A binder for this site on an archaeal DUF4325 domain-containing protein faced a mixed surface: leucine and tyrosine side chains lay among charged groups and small polar loop residues. Covering such a surface displaces water, which favors nonpolar contact but is costly for any polar group left without a partner.

Target sequence: MITCQSETILSLRAQVSSNLALRYSADDLFDYINNLNESRIVLDFSGIESITRSFAHQYILNKSKSNKQIVECDVPINIKPMFELVERQHSNQRREAIIAI

Starting minibinder, 92 residues: NEEELDEEEKRFIRKVFKKLGVDAEEARDFLYFAFHKMTPAEIRRILAKLLRRNRNKVREEDIDKLFRLILKLKKGGPEDIEDFLFFFLKNQ

Predicted complex (target, then binder):
């Protein structure tokens, strides 16, 4: 049996907007991604100007639930700190839930 | 200034975002981006997507009015925007 290992590159700016504001935009993005045939999705962050905490939180949550291998590239320096903060908070919440069980 | 939103217009914006499932903080952040960073075409595209996701909760004319009010807000300038965003976050 041959496992199909294919990838596609998506421009986040083209798929959503250069300004990432709404949780629904992250939901729409992952609805699209999760229905692609490819197993590896490269999200190109070139041209992203801004991100809200609401979008970042929803993005990280949806990424954690996706079966796709998501690779982010060209993440602008000005939005990277929000992304890393939200991702760390998500990881901490998951660790705390595991410990409590 | 004739570009200022009146009280009913402010409440309409909040009511429509609530129907769209966009909480007050998220809507405030979106409105800030709409004013400072988005073109009218980008705003219209986003609102069209929100309409399609929420056709059972909002009418197309509600979205059209929301779009017009957002553009009116963009014309009003930074002080009017700040005053409106402060009002927008108050509970009713």
């Amino acid at each position: 049996m041959i496992t199909c290992q294919s990838e596609t590159i998506l421009s986040l700016r083209a798929q959503v907007s250069s300004n990432l504001a709404l949780r629904y935009s992250a939901d729409d993005l992952f609805d699209y991604i999760n229905n692609l045939n490819e197993s590896r999705i490269v999200l190109d962050f070139s041209g992203i100007e801004s991100i809200t905490r609401s979008f970042a939180h929803q993005y990280i949550l949806n990424k954690s639930k996706s079966n796709k291998q998501i690779v982010e590239c060209d993440v602008p320096i000005n939005i990277k700190p929000m992304f890393e903060l939200v991702e760390r908070q998500h990881s901490n919440q998951r660790r705390e839930a595991i410990i409590a069980i | 200034n004739e570009e200022e939103l009146d009280e009913e217009e402010k409440r309409f914006i909040r009511k429509v975002f609530k129907k769209l499932g966009v909480d007050a903080e998220e809507a405030r952040d979106f409105l800030y981006f709409a004013f400072h960073k988005m073109t009218p075409a980008e705003i219209r595209r986003i609102l069209a997507k929100l309409l399609r996701r929420n056709r059972n909760k909002v009418r197309e004319e509600d979205i059209d009015k929301l779009f017009r009010l957002i553009l009116k807000l963009k014309k009003g300038g930074p002080e009017d925007i700040e005053d409106f965003l402060f009002f927008f976050l108050k509970n009713q």

All structures and binding changes described here came from computational modelling, and none was measured. Each variant was made from the best design so far, called the parent sequence. Residues belong to the binder unless marked as the target's.

## Variant 1: Phe30Val and Arg53Lys

Phe30 in helix 2 rested on target Ala21 and Leu22, while Arg53 in helix 3 touched target Tyr24 and formed a salt bridge with target Asp28. Computed against the parent sequence, the pair was strongly negative for binding. No reliable bound arrangement emerged. Valine offers less nonpolar surface and lysine fewer hydrogen bonds, so either could have been responsible.

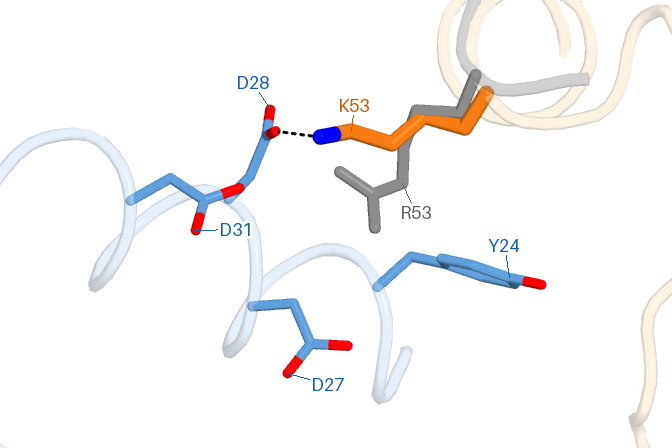
Arg53Lys near target Tyr24, Asp27, Asp28 and Asp31, with the old side chain gray, the new one orange and target residues blue. Throughout, dashed lines are the polar contacts of just the one model drawn; only those that persist from model to model count as bonds in the text.

## Variant 2: Phe33Val

Phe33 in helix 2 lay across target Asn19, Ala21, Ser50, Ile51 and Thr52. The predicted interface with valine was far better than that of the parent sequence, and the mutation was kept. Val33 touched only target Asn19, and Leu50 lost contact with target Leu22. The ring may have crowded these largely polar loops, so that a smaller side chain fitted better despite touching less.

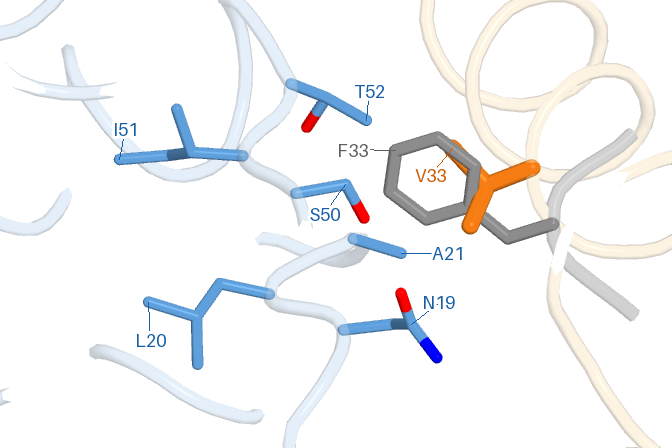
Phe33Val beside target Asn19, Ala21, Ser50 and Thr52.

## Variant 3: Glu26Leu

Glu26 in helix 2 lay against target Leu22, Arg23 and Ser54, making both a salt bridge and a backbone hydrogen bond to that arginine. Leucine amounted to a large downgrade in predicted binding. The binder could no longer be placed with confidence, probably because a hydrocarbon side chain can make neither polar interaction.

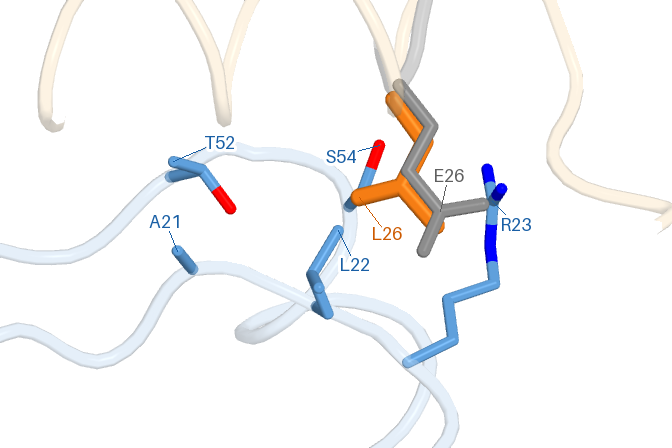
Glu26Leu laid onto the earlier pose, near target Leu22, Arg23 and Ser54.

## Variant 4: Phe30Glu and Leu50Arg

Phe30 contacted target Leu22, and Leu50 in helix 3 contacted target Tyr24. With both mutated, the parent sequence was expected to remain much the better binder. Modelling gave no dependable complex. Placing charges at nonpolar contacts was plausibly costly, though the two effects could not be separated.

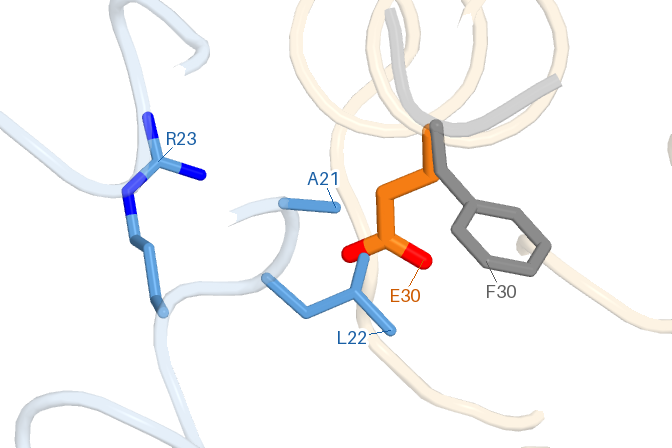
Phe30Glu laid onto the earlier pose, near target Ala21, Leu22 and Arg23.

## Variant 5: Glu26Asp

Glu26 held both the side chain and the backbone of target Arg23. Shortening it by one methylene was computed to be strongly negative for binding. Asp26 kept the salt bridge but lost the backbone hydrogen bond and the packing, and Asp23 lost its own bridge to target Arg23. Charge alone was apparently insufficient without glutamate's reach.

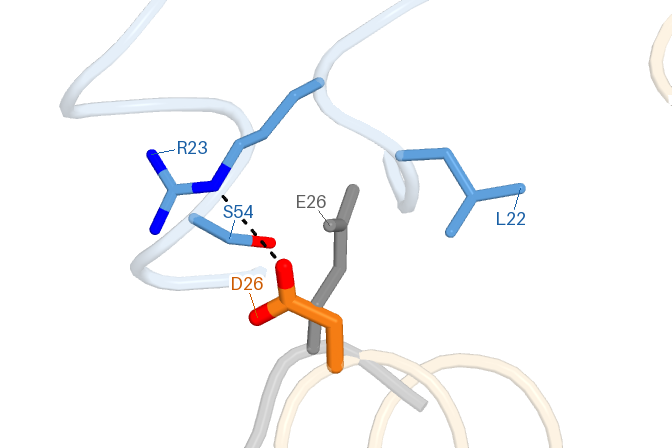
Glu26Asp beside target Leu22, Arg23 and Ser54.

## Variant 6: Glu3Gly and Phe35Lys

Neither Glu3, in the N-terminal loop, nor Phe35, in helix 2, touched the target consistently. The modelled interface was better than that of the parent sequence, and both mutations were carried forward. The new residues made no steady contact either, but Glu42 gained a hydrogen bond to target Asn19. The benefit may have been indirect, and neither mutation could be credited alone.

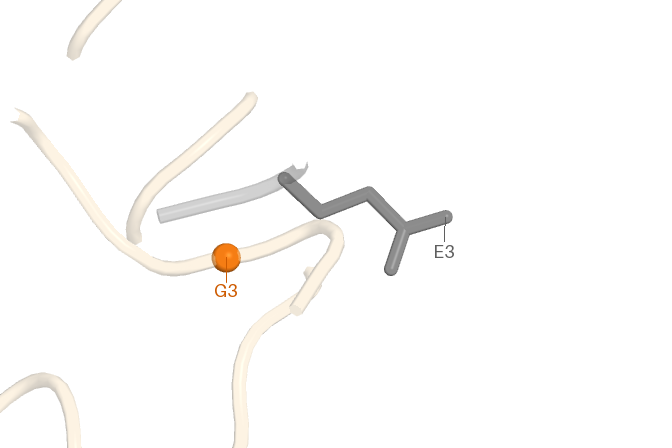
Glu3Gly, with the old binder laid onto the new pose and no target residue close enough to draw.

## Variant 7: Asp64Lys

Asp64 in helix 4 had no lasting target contact. Reversing its charge was a neutral mutation for predicted binding and was not kept. Lys64 also found no partner on the target, which probably explains the indifference.

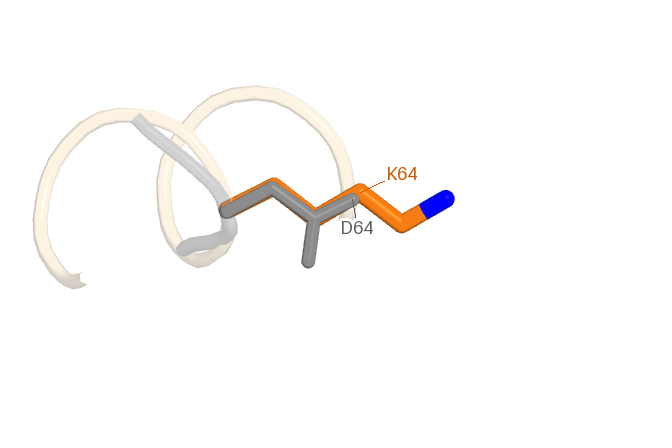
Asp64Lys, with no target residue close enough to draw.

## Variant 8: Asp29Glu and Phe84Leu

Asp29 in helix 2 leaned on target Thr52, while Phe84 in helix 5 made no stable contact. This variant was predicted to outperform the parent sequence and replaced it. Glu29 retained the contact and added hydrogen bonds to the backbone and side chain of target Ser54, while Leu84 stayed off the interface. Glutamate's extra length was a plausible cause, although it was not tested alone.

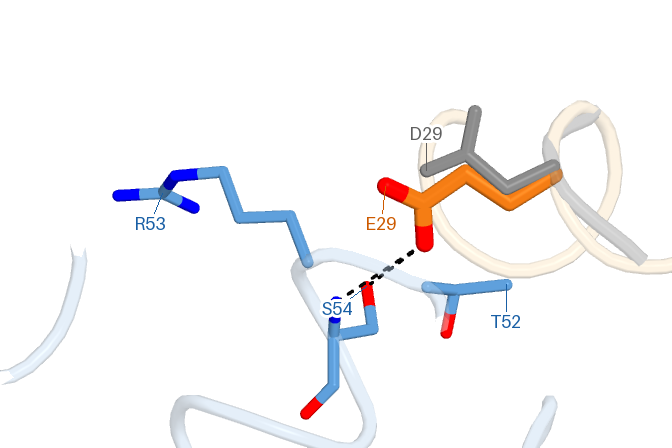
Asp29Glu beside target Thr52, Arg53 and Ser54.

## Variant 9: Arg52Glu and Lys75Asn

Arg52 in helix 3 and Lys75 in helix 4 had no regular target partners. The computed effect on binding was flat, so the parent sequence stayed. Neither replacement engaged the target. Ile46 lost its contact with target Tyr24 and Lys49 its salt bridge to target Asp28, suggesting that these interactions were dispensable.

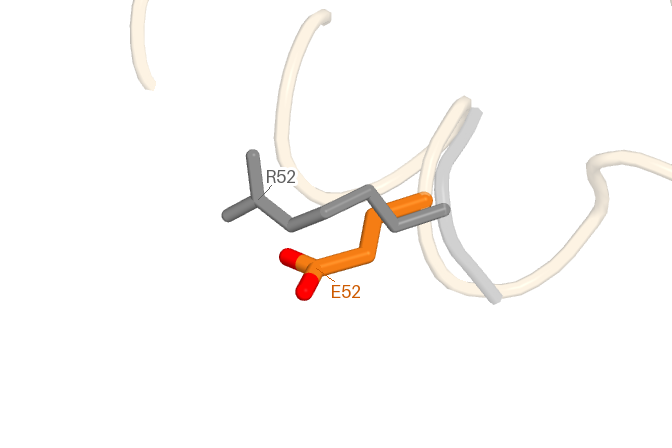
Arg52Glu, with no target residue in drawing range.

## Variant 10: Glu26Tyr and Phe30Leu

Glu26 gripped target Arg23, and both it and Phe30 touched target Leu22. The predicted interface was far worse than that of the parent sequence, with no trustworthy binding position. Losing the carboxylate could have sufficed, given the earlier Glu26 variants, so the effect of leucine at position 30 remained unknown.

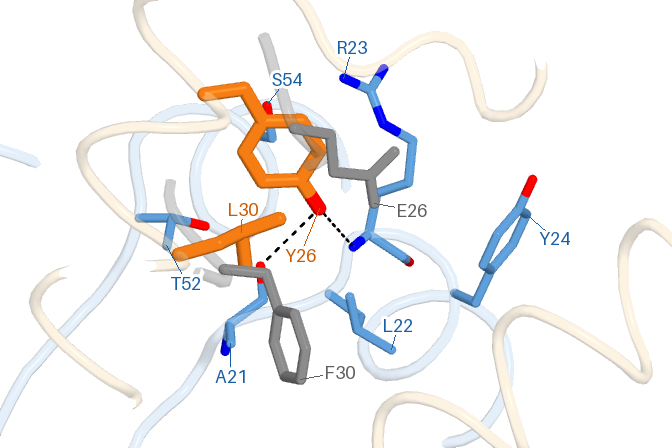
Glu26Tyr and Phe30Leu near target Leu22, Arg23, Tyr24 and Ser54.

## Variant 11: Glu29Gln and Glu42His

Glu29 hydrogen-bonded to target Ser54, and Glu42 in helix 3 to target Ser17 and Asn19. Together the mutations were a large downgrade in modelled binding. Gln29 preserved its predecessor's contacts, but His42 only grazed target Ser17. Lys37 replaced Met38 against target Asn19, and Lys49 lost its bridge to target Asp28. The missing hydrogen bonds at position 42 were a likely cause, though removing negative charge at either site may also have mattered.

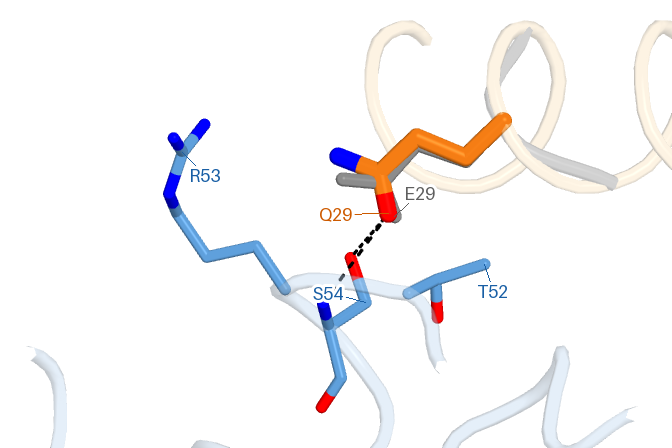
Glu29Gln beside target Thr52, Arg53 and Ser54.

## Variant 12: Arg52Glu

Arg52, which lacked a steady target contact, was now mutated alone. The variant was expected to match the parent sequence as a binder and was not adopted. Glu52 stayed unengaged, while the same Ile46 and Lys49 contacts vanished as in variant 9, so those losses did not require Lys75Asn.

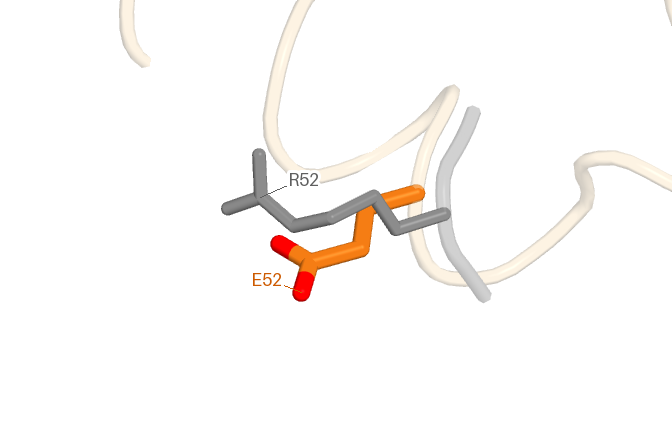
Arg52Glu, with no target residue near enough to show.

## Variant 13: Asp6Thr and Lys15Arg

Asp6 in a loop and Lys15 in helix 1 made no persistent target contact. Computed binding was flat relative to the parent sequence, which was retained. Thr6 and Arg15 likewise stayed out of the interface.

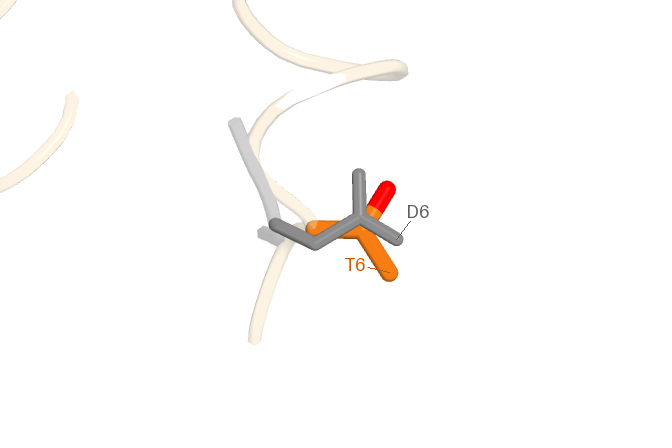
Asp6Thr, with no target residue close enough to draw.

## Variant 14: Val33Leu and Leu50Arg

Val33 touched target Asn19, and Leu50 touched target Tyr24. The modelled interface was far worse than that of the parent sequence. Leu33 reached target Ala21, Ser50 and Thr52, as phenylalanine had. Arg50 still met target Tyr24, and Ile46 gained a backbone hydrogen bond to it, but Arg53 shifted its packing from that tyrosine to target Asp28, and Lys37 left target Ser50. Renewed crowding at position 33, the new charge at 50, or both could explain the loss.

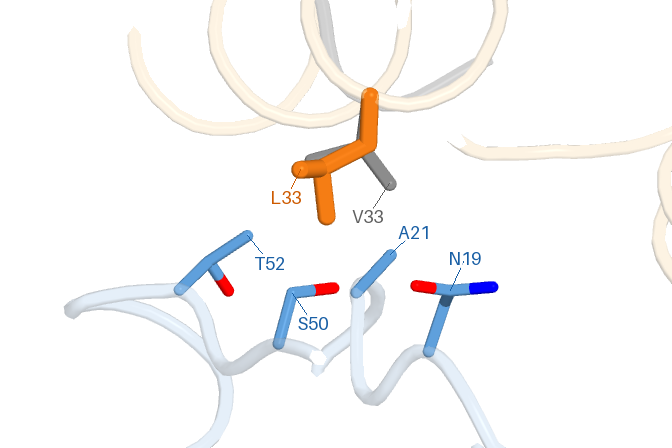
Val33Leu beside target Asn19, Ala21, Ser50 and Thr52.

## Variant 15: Ile13Met

Ile13 in helix 1 had no sustained target contact. Methionine was neutral for predicted binding and was not kept. It made no steady contact either, and this exchange of nonpolar residues presumably disturbed little.

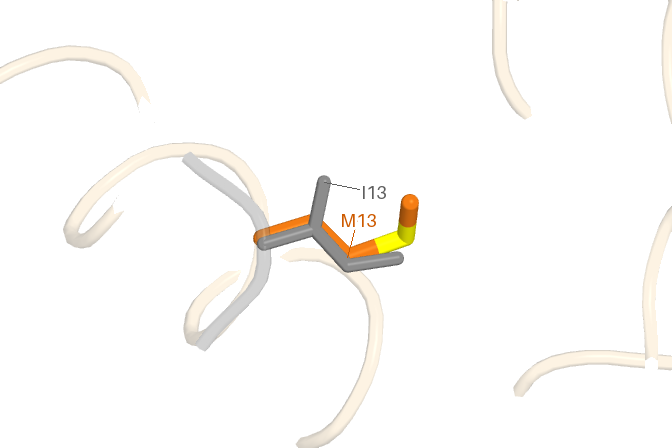
Ile13Met, with no target residue in drawing range.

## Variant 16: Phe30Lys

Phe30 lay against target Leu22. With lysine there, the parent sequence was predicted to be by far the better binder. No convincing complex formed in the model. This single mutation showed that position 30 mattered in itself, probably because the target leucine needed a substantial nonpolar partner.

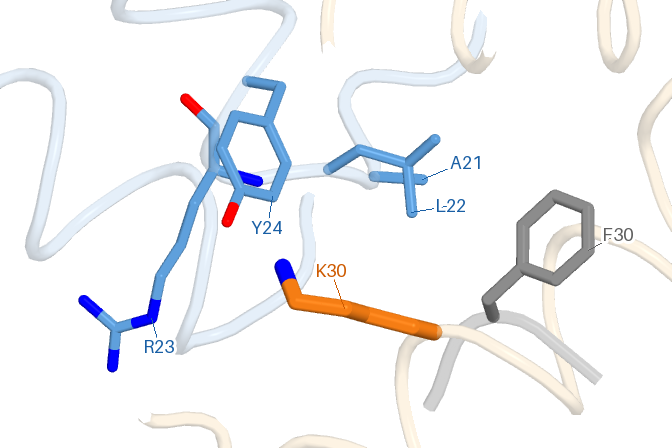
Phe30Lys near target Ala21, Leu22, Arg23 and Tyr24.

## Variant 17: Leu69Tyr

Leu69 in helix 4 did not regularly meet the target. The computed result was flat for binding, leaving the parent sequence in place. Tyr69 gained no target partner for its ring or hydroxyl.

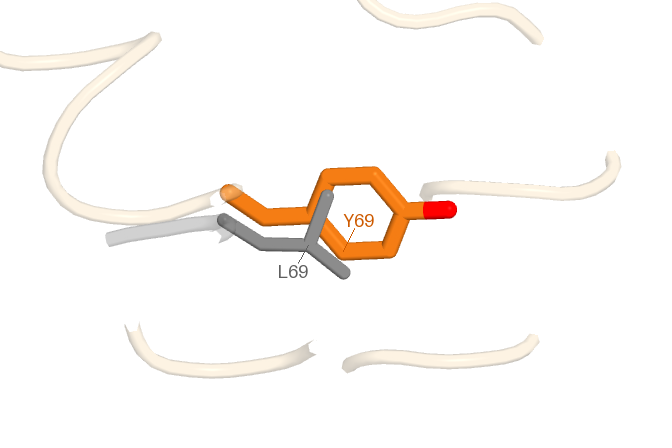
Leu69Tyr, with no target residue near enough to show.

## Variant 18: Ala48Gln and Asp62Glu

Ala48 in helix 3 and Asp62 in helix 4 lacked stable target contacts. The predicted interface was about equal to that of the parent sequence, which stayed. Neither longer side chain engaged the target, and the bridge from Lys49 to target Asp28 disappeared without evident cost.

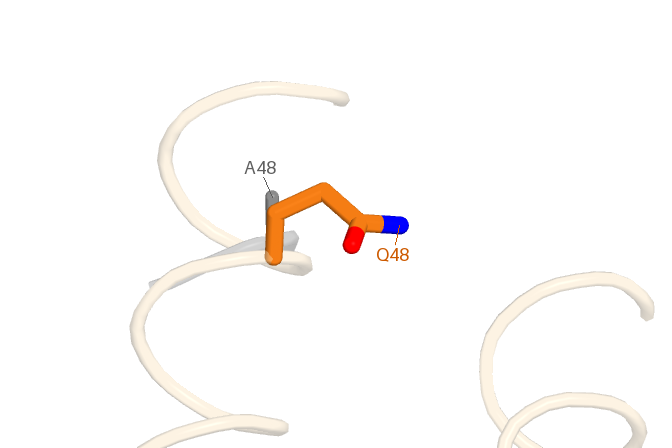
Ala48Gln, with no target residue close enough to draw.

## Variant 19: Pro40Ala and Asn56Asp

Pro40 in helix 3 and Asn56 in a loop had no lasting target partners. The pair was neutral for modelled binding and was not carried forward. Neither new residue joined the interface, and Lys49 again lost its bridge to target Asp28, consistent with a minor role for that pairing.

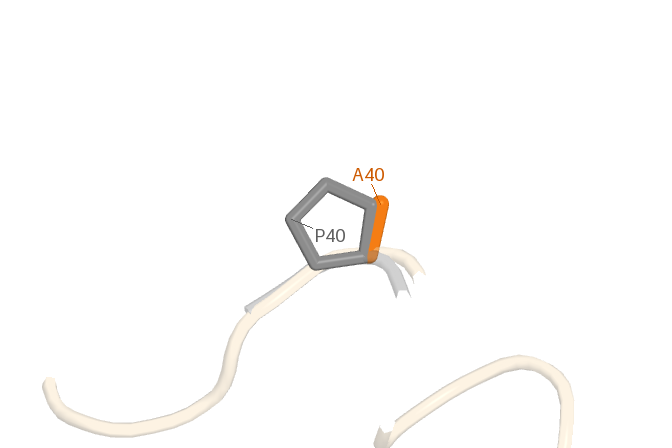
Pro40Ala, with no target residue in drawing range.

## The resulting design

Variant 8 was the best overall, carrying Glu3Gly, Asp29Glu, Phe33Val, Phe35Lys and Phe84Leu. It was predicted to bind far better than the starting design, with a confidently modelled interface.

Final sequence: NEGELDEEEKRFIRKVFKKLGVDAEEAREFLYVAKHKMTPAEIRRILAKLLRRNRNKVREEDIDKLFRLILKLKKGGPEDIEDLLFFFLKNQ

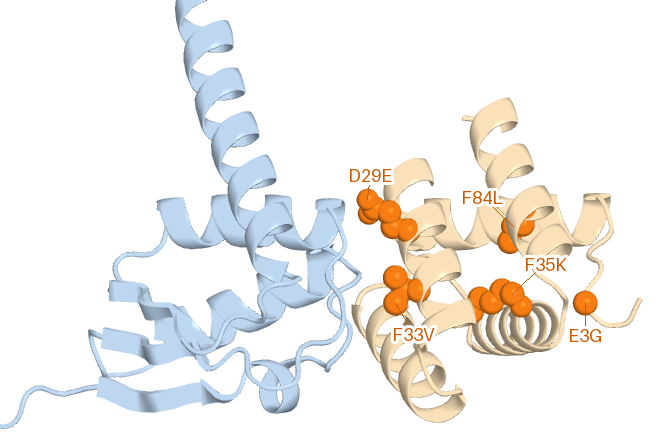
The final complex, with the target pale blue, the binder pale orange and side chains that differ from the start as orange spheres.

The predictions favored a binder anchored by helix 2, with glutamate at position 26 reaching the charge and backbone of target Arg23, phenylalanine at 30 covering target Leu22, and a small valine at 33 beside target Asn19. Paired mutations gave less direct support for glutamates at 29 and 42, bonding to target Ser54 and to target Ser17 and Asn19 respectively, and for Leu50 and Arg53 around target Tyr24 and Asp28. Most mutations outside the interface changed little. The changes to avoid, according to the predictions, were shortening or removing the acid at 26, putting a charge at 30 and adding bulk at 33, even where that bulk made more contacts.